Side-Chain Changes in a Minibinder for a YtkA-like Protein

The target is a YtkA-like domain-containing protein from Chromatiales.

Target sequence: MSMKQAKWLVATLLILGVLTYLWGRAPSKISTDVPVSGALTQVKAPDDCSLKGEGCTVSIDELGAFRVTMPETVVPLEKFAFTVAPQGEVARSVGAIRVDFEMVGMDMGINAYRLERLADGQYRATIILPVCTTDRSDWLANLTIHSTEGAYLVRLPFAVDRSRPSGG

Starting binder sequence: QEYIPFDKLEFDYKELEKYGIKVYPYFKDGRIYVKIIYETKDGNELEFQQAYKAKGEKLPKKEFDNLKRWSNKVLDYLIELENQ

Structure prediction before any mutation:
Amino acid sequence: MSMKQAKWLVATLLILGVLTYLWGRAPSKISTDVPVSGALTQVKAPDDCSLKGEGCTVSIDELGAFRVTMPETVVPLEKFAFTVAPQGEVARSVGAIRVDFEMVGMDMGINAYRLERLADGQYRATIILPVCTTDRSDWLANLTIHSTEGAYLVRLPFAVDRSRPSGG
Amino acid sequence: QEYIPFDKLEFDYKELEKYGIKVYPYFKDGRIYVKIIYETKDGNELEFQQAYKAKGEKLPKKEFDNLKRWSNKVLDYLIELENQ
């Protein structure tokens, strides 16, 4: 390895280290959830969409495909992971991903989460759903993807499971 | 039907601040919200929010209890994260 190649490698590692450090220290500097105020482009979920298990793949023409997953069992007041994984060569124009949970036929207000971007490029949030005051179990995950190309909304149905009685 | 003012949602703000947790109960547009914000050690921010339809600044008891229970579950999770 030549002296020039070694110096270039060291410089590259130092630059990457500084960028990583600065990015980690001030992620909110560019936490402008790309402010596409107002209009949302609605995207239709696939007909056979199932979030549980292997998940549901949502395609957005301008951005690419996203795999959306949750655990097989989802119980109110019990935390679970909600994951959005970009597939293939998804544009780096994706800024923020948010999810809002609503129960079908009941006004429970806003149950919203911002997904954290992980090192592997997946987006994840830990979700804790409230207790429903009806016997219904059908919910919608209203997924919002913000990008420099615009903001996109897809509504993804799922069901919650009943809580087990404690100790009783 | 019993209605409970949302200022009866009591949180130990001083103790939670030691964990980097901020809690904001508020009334807006006919709903009572609880917003919970946690600043991670990396300087990232987690946000949790739940609301119920309200009558003025009051919730029916069932919704009040549900909002309180949900809030406590979120706070327990965030304290666990901070202690790891």

All structures here are computed, so every effect on binding is a prediction and not a measurement.

What does Lys62→Asn do in the binder's second helix, where the lysine rests against target Thr133? The prediction is essentially unchanged, and the starting design remains the parent. Asparagine only grazes Thr133, which suggests that this contact contributes little at this stage.

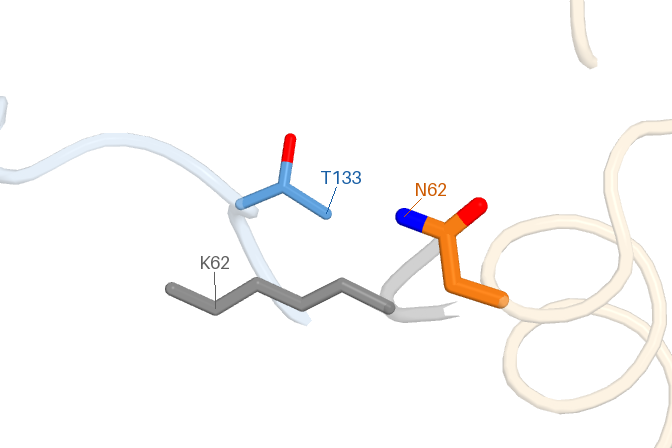
Lys62→Asn beside target Thr133, with the old side chain gray, the new one orange and target residues blue. Each close-up shows one of several predicted models, with close polar atoms joined by dashes; the description keeps to bonds found in a majority of the models.

How does Gln49→Pro fare in the binder's fourth strand, where the glutamine makes a backbone hydrogen bond with target Ala112? It is predicted to stabilize the complex, and this candidate becomes the parent. Proline, which has no backbone NH to donate, gives up that bond and lightly touches target Ile110, Ala112 and Tyr113. Binder Ala51 gains packing against Ile110, while binder Gln50 and Lys73 lose packing against target Pro130 and Ile128, respectively. The rigid ring may hold the strand in a shape that suits this target loop.

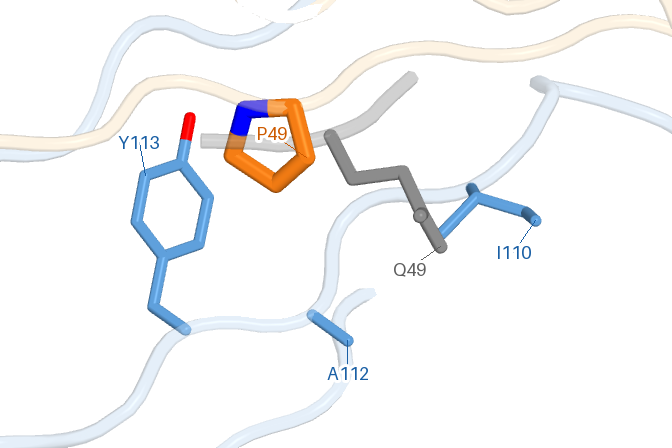
Gln49→Pro with target Ile110, Ala112 and Tyr113.

Does Glu47→Gln matter, given that this fourth-strand glutamate has no lasting contact with the target? The candidate comes out far behind in the prediction. The glutamine merely brushes target Tyr113, and the contacts do not explain so large an effect.

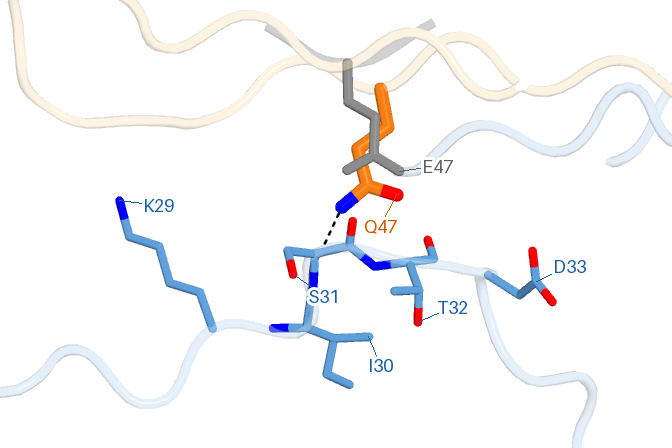
Glu47→Gln with target Lys29, Ile30, Ser31, Thr32 and Asp33.

What follows from Tyr77→His, at a second-helix position that lies against target Lys79, Thr126 and Ile128? The modelled interface deteriorates sharply. Histidine keeps no steady contact, the binder shifts, and its Ala51 loses packing against target Ile110. The smaller, more polar ring probably cannot cover the surface that tyrosine spans.

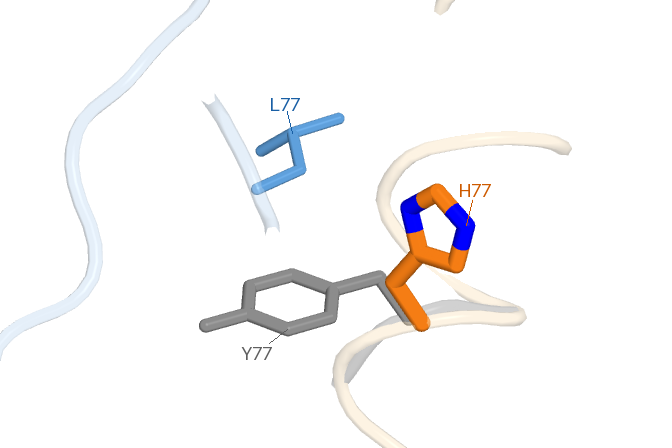
Tyr77→His near target Leu77, with the old binder laid onto the new pose.

What about Gln50→Lys, where the strand's glutamine hydrogen-bonds to target Asn111 and the backbone of Ile110? This change is predicted to destabilize the complex severely. No reliable binding arrangement emerges, so there are no new contacts to read. A neutral amide can both donate and accept hydrogen bonds, and a longer, charged side chain that only donates may be a poor substitute here.

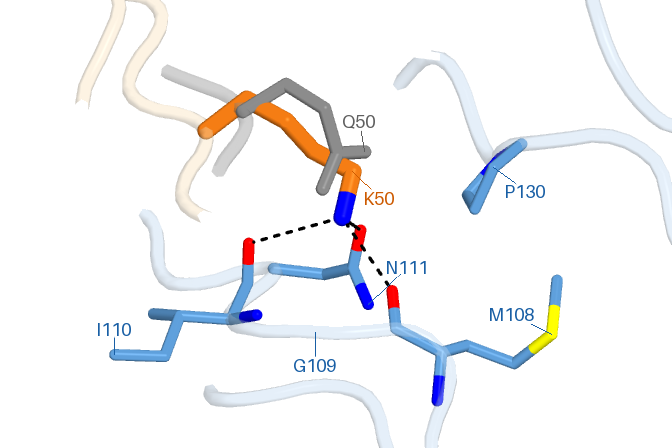
Gln50→Lys with target Met108, Gly109, Ile110, Asn111 and Pro130.

How does Pro49→Glu compare, replacing the proline that lightly touches target Ile110, Ala112 and Tyr113? It comes out behind in the prediction, so proline stays. Glutamate packs against Ile110 and forms a backbone hydrogen bond with it, but the binder moves. Binder Gln50 and Tyr52 gain contacts, while binder Ala51 and Trp70 lose their packing against target Ile110 and Ile128, respectively. Since both glutamine and glutamate trail proline, backbone shape may matter more here than a hydrogen bond.

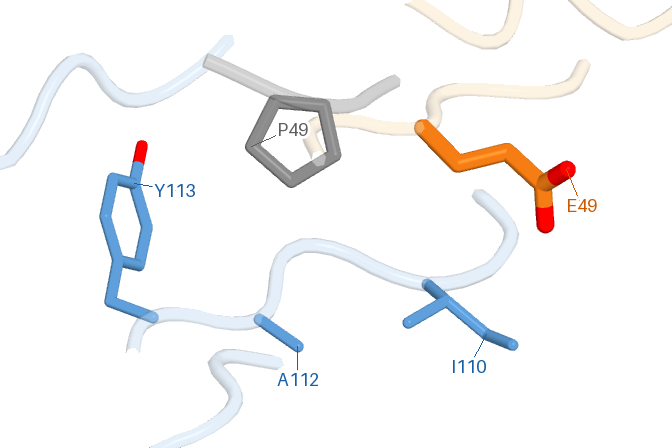
Pro49→Glu with target Ile110, Ala112 and Tyr113.

What happens with Phe48→Gln, where the strand's aromatic ring sits against target Tyr113 and Ile128? The modelled interface deteriorates greatly. Glutamine makes only glancing contact with target Ile110 and Tyr113, and the binder settles differently. A flexible polar side chain is likely a poor replacement for a broad ring on this hydrophobic patch.

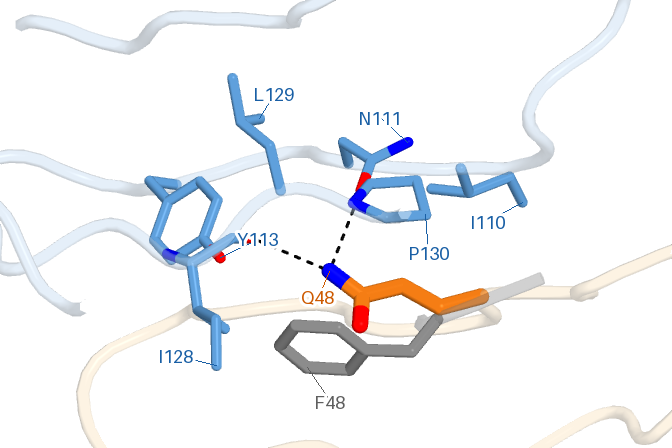
Phe48→Gln near target Ile110, Tyr113, Ile128 and Pro130, with the old binder laid onto the new pose.

And Arg69→Gln, in the second helix, where the arginine leans on target Leu77? The modelled interface improves, and this candidate is the new parent, carrying Pro49 and Gln69. Glutamine still packs against Leu77. Binder Arg31, Pro49 and Gln50 gain packing against target Gly109, Asn111 and Pro130, respectively, although Gln50 loses its hydrogen bond to Asn111 and binder Ala51 its packing against target Ile110. A shorter, neutral side chain may sit more comfortably beside the leucine.

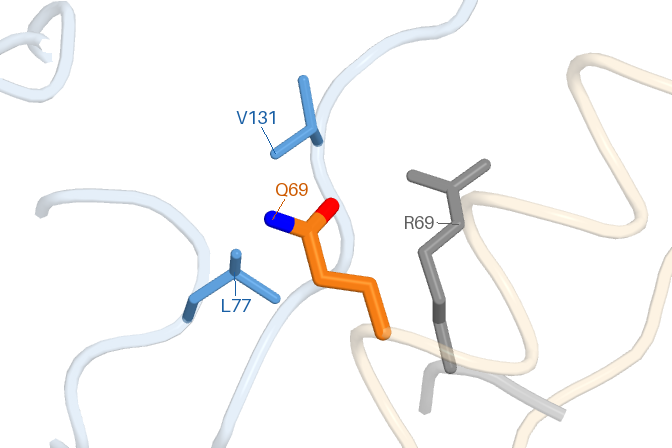
Arg69→Gln with target Leu77 and Val131.

What does Ala51→Glu bring to a strand position that now only skims target Met108 and Asn111? The prediction puts it far behind the parent. Glutamate packs against target Gly109 and hydrogen-bonds to its backbone, but binder Arg31 loses its own contact with Gly109, and binder Lys62 lets go of target Thr133. The larger, charged residue may crowd the loop, at a cost its new bond does not repay.

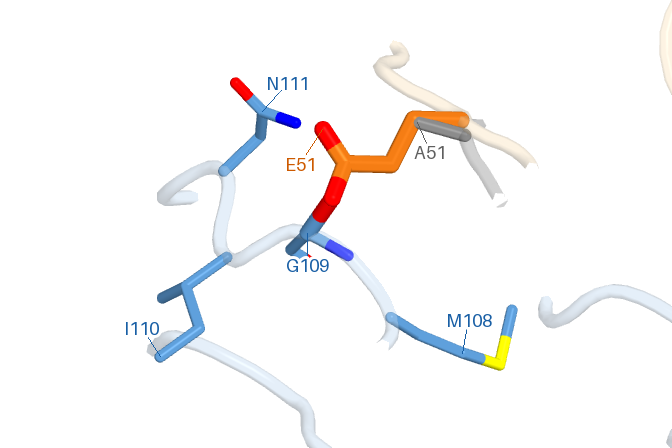
Ala51→Glu with target Met108, Gly109, Ile110 and Asn111.

Is Glu17→Asp felt at the interface, when this first-helix glutamate has no steady target contact? It is predicted to destabilize the complex greatly. Aspartate makes no steady contact either, yet the binder shifts: its Trp70 gains target Leu77, while its Arg31 and Lys62 lose target Gly109 and Thr133. Direct contacts offer no explanation, though aspartate's weaker preference for helices could play a part.

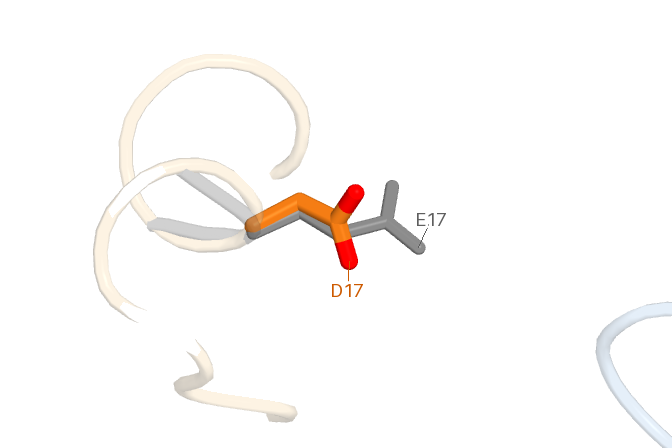
Glu17→Asp, with the old binder laid onto the new pose and no target residue close enough to draw.

What comes of Arg31→Lys in the third strand, where arginine forms a salt bridge with target Asp107 and packs against Gly109? The modelled interface deteriorates markedly. Lysine holds neither contact, and as the binder moves, its Pro49, Lys62 and Trp70 also lose packing. Positive charge alone seems insufficient, and arginine's reach and broad guanidinium group probably secure the aspartate.

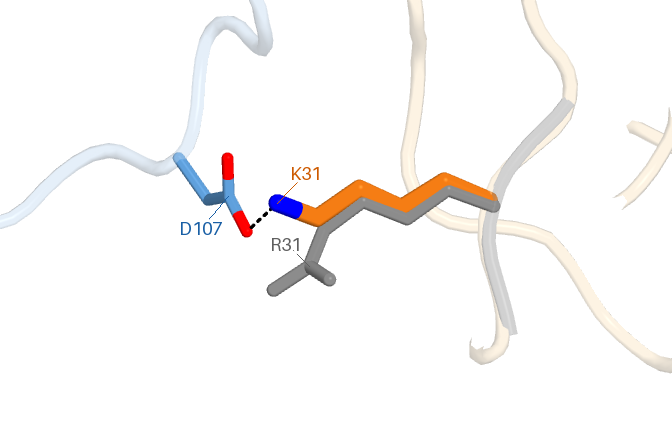
Arg31→Lys near target Asp107, with the old binder laid onto the new pose.

How does the complex respond to Lys73→Trp, at a second-helix position touching target Leu77? The candidate falls far behind in the prediction, and the binder has no dependable placement on the target. Tryptophan could suit a leucine chemically, but its bulky rings may not fit here.

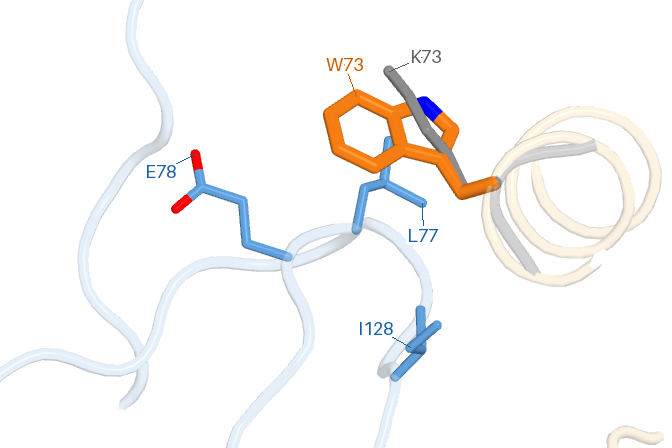
Lys73→Trp near target Leu77, Glu78 and Ile128, with the variant laid onto the parent's pose.

What does Phe48→Glu do, now that the ring contacts target Tyr113, Thr126 and Ile128? A large destabilization of the complex is predicted. Glutamate scarcely reaches target Ala112, and the binder shifts. Binder Glu80 gains a salt bridge with target Lys79 and binder Gln50 packs against target Asn111, but binder Pro49 loses Asn111 and Tyr113. With both a neutral and a charged polar replacement faring poorly, the likely cause is the missing hydrophobic ring.

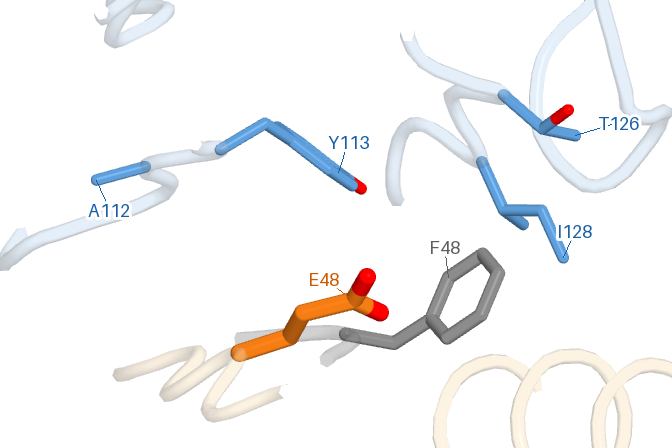
Phe48→Glu with target Ala112, Tyr113, Thr126 and Ile128.

Where does Leu46→Phe lead, at a fourth-strand position with no persistent target contact? It comes out far behind in the prediction. Phenylalanine makes no lasting contact either, but the binder moves, its Phe48 leaves target Tyr113, and its Lys62 loses a hydrogen bond to the backbone of target Thr133. The effect is presumably indirect, perhaps through the binder's own packing.

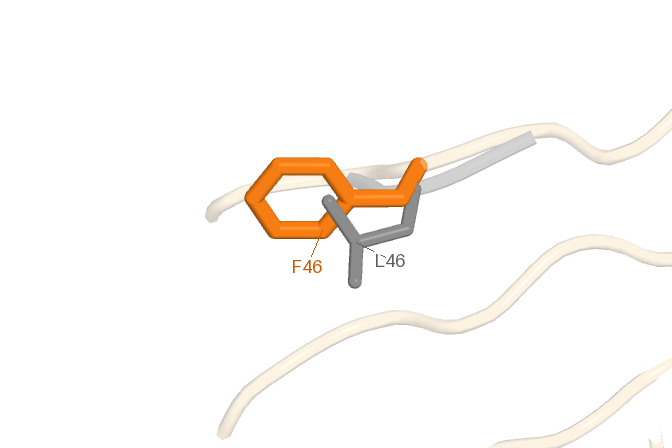
Leu46→Phe, with the old binder laid onto the new pose and no target residue close enough to draw.

What about Lys73→Arg, replacing the lysine that rests on target Leu77? The modelled interface deteriorates, though less than with tryptophan. Arginine packs against Leu77 and hydrogen-bonds to its backbone. Meanwhile, binder Trp70 trades target Leu129 for Leu77, and binder Lys62 loses its hydrogen bond to target Thr133. Extra bulk may again be disturbing how the helix sits.

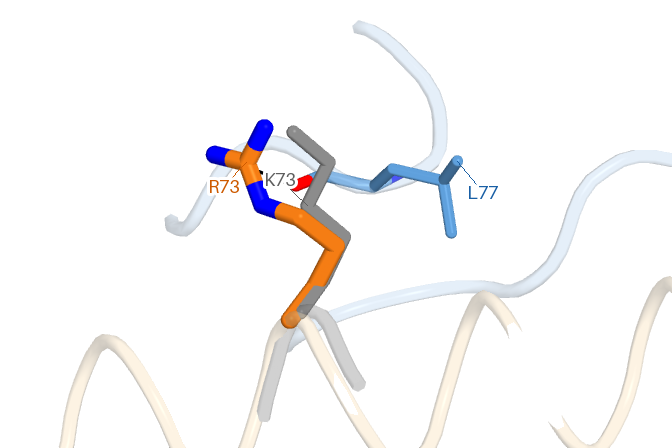
Lys73→Arg with target Leu77.

How does Lys73→Ala fare at the same contact with target Leu77? This candidate comes out ahead in the prediction and becomes the parent, adding Ala73 to Pro49 and Gln69. Alanine still packs against Leu77, and the other contacts hold. The ordering of alanine, lysine, arginine and tryptophan suggests that smaller is better here, and alanine's preference for helices may also help.

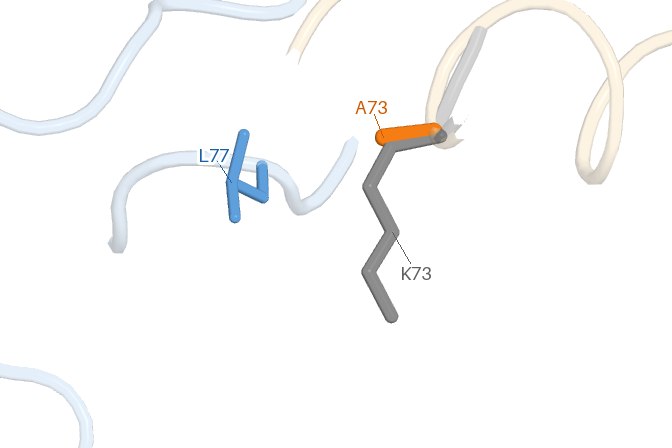
Lys73→Ala near target Leu77, with the old binder laid onto the new pose.

What follows from Val74→Phe, where the second-helix valine sits against target Ile128? It is predicted to destabilize the complex substantially. Phenylalanine reaches both Ile128 and target Tyr113, and the shifted binder gains contacts with target Ile110 and Asn111. However, binder Phe48 loses Ile128, and binder Pro49 loses Asn111 and Tyr113. The new ring probably competes for space that Phe48 already fills.

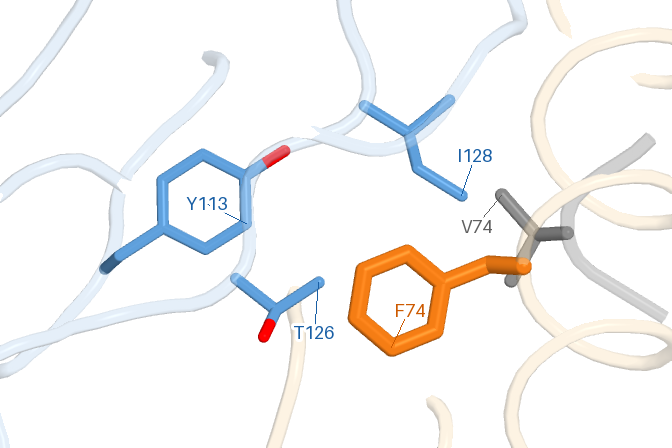
Val74→Phe with target Tyr113, Thr126 and Ile128.

What does Glu47→Ile do, with this strand glutamate now just brushing target Tyr113? The prediction is about level, so the parent is kept. Isoleucine touches Tyr113 just as lightly. Negative charge therefore seems dispensable here, and the earlier glutamine result, obtained on a different parent, remains unexplained.

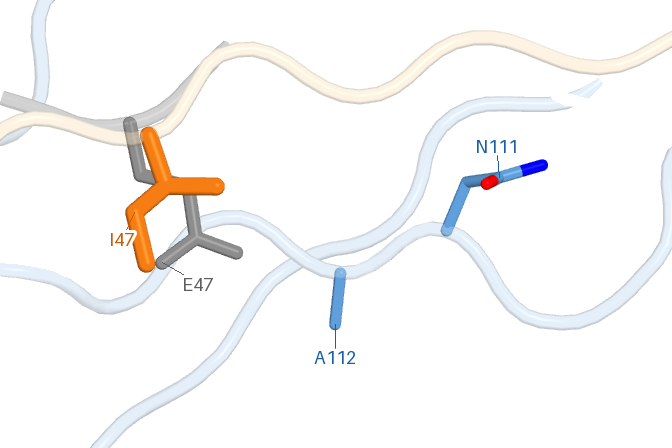
Glu47→Ile with target Asn111 and Ala112.

The best design overall carries Gln49→Pro, Arg69→Gln and Lys73→Ala. It comes out far ahead of the starting binder in the prediction, and its interface is modelled with confidence.

Final binder sequence: QEYIPFDKLEFDYKELEKYGIKVYPYFKDGRIYVKIIYETKDGNELEFPQAYKAKGEKLPKKEFDNLKQWSNAVLDYLIELENQ

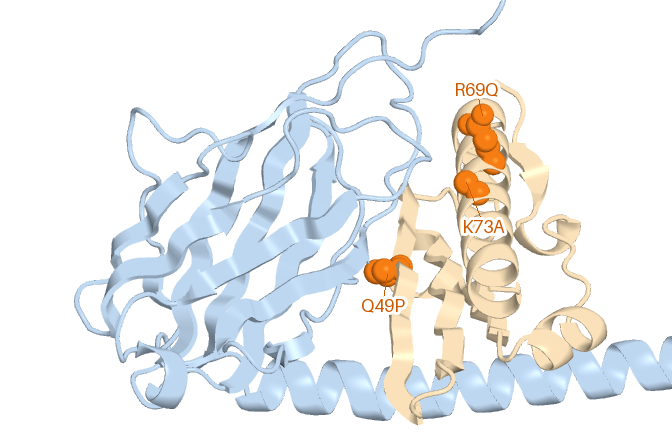
The final complex, with the target pale blue, the binder pale orange and the side chains that differ from the start as orange spheres.

For this target, the predictions favor a hydrophobic center built around its Ile128. Binder Phe48 and Tyr77 supply broad aromatic rings, reaching toward target Tyr113 and Lys79, respectively, and a compact Val74 leaves them room. Binder Trp70 packs along target Ile128 to Pro130, though it was never varied. Along the target loop from Asp107 to Tyr113, the predictions favor a binder with arginine at 31 for the salt bridge, proline at 49, glutamine at 50 and a small residue at 51. Facing target Leu77, they favor neutral glutamine at binder position 69 and alanine at 73.

They disfavor polar replacements for the aromatic rings, lysine at binder positions 31 or 50, and added bulk at 51, 73 or 74, even when it brings a new contact. Changes at binder positions 17 and 46 also call for caution, since a residue need not touch the target to alter the predicted complex.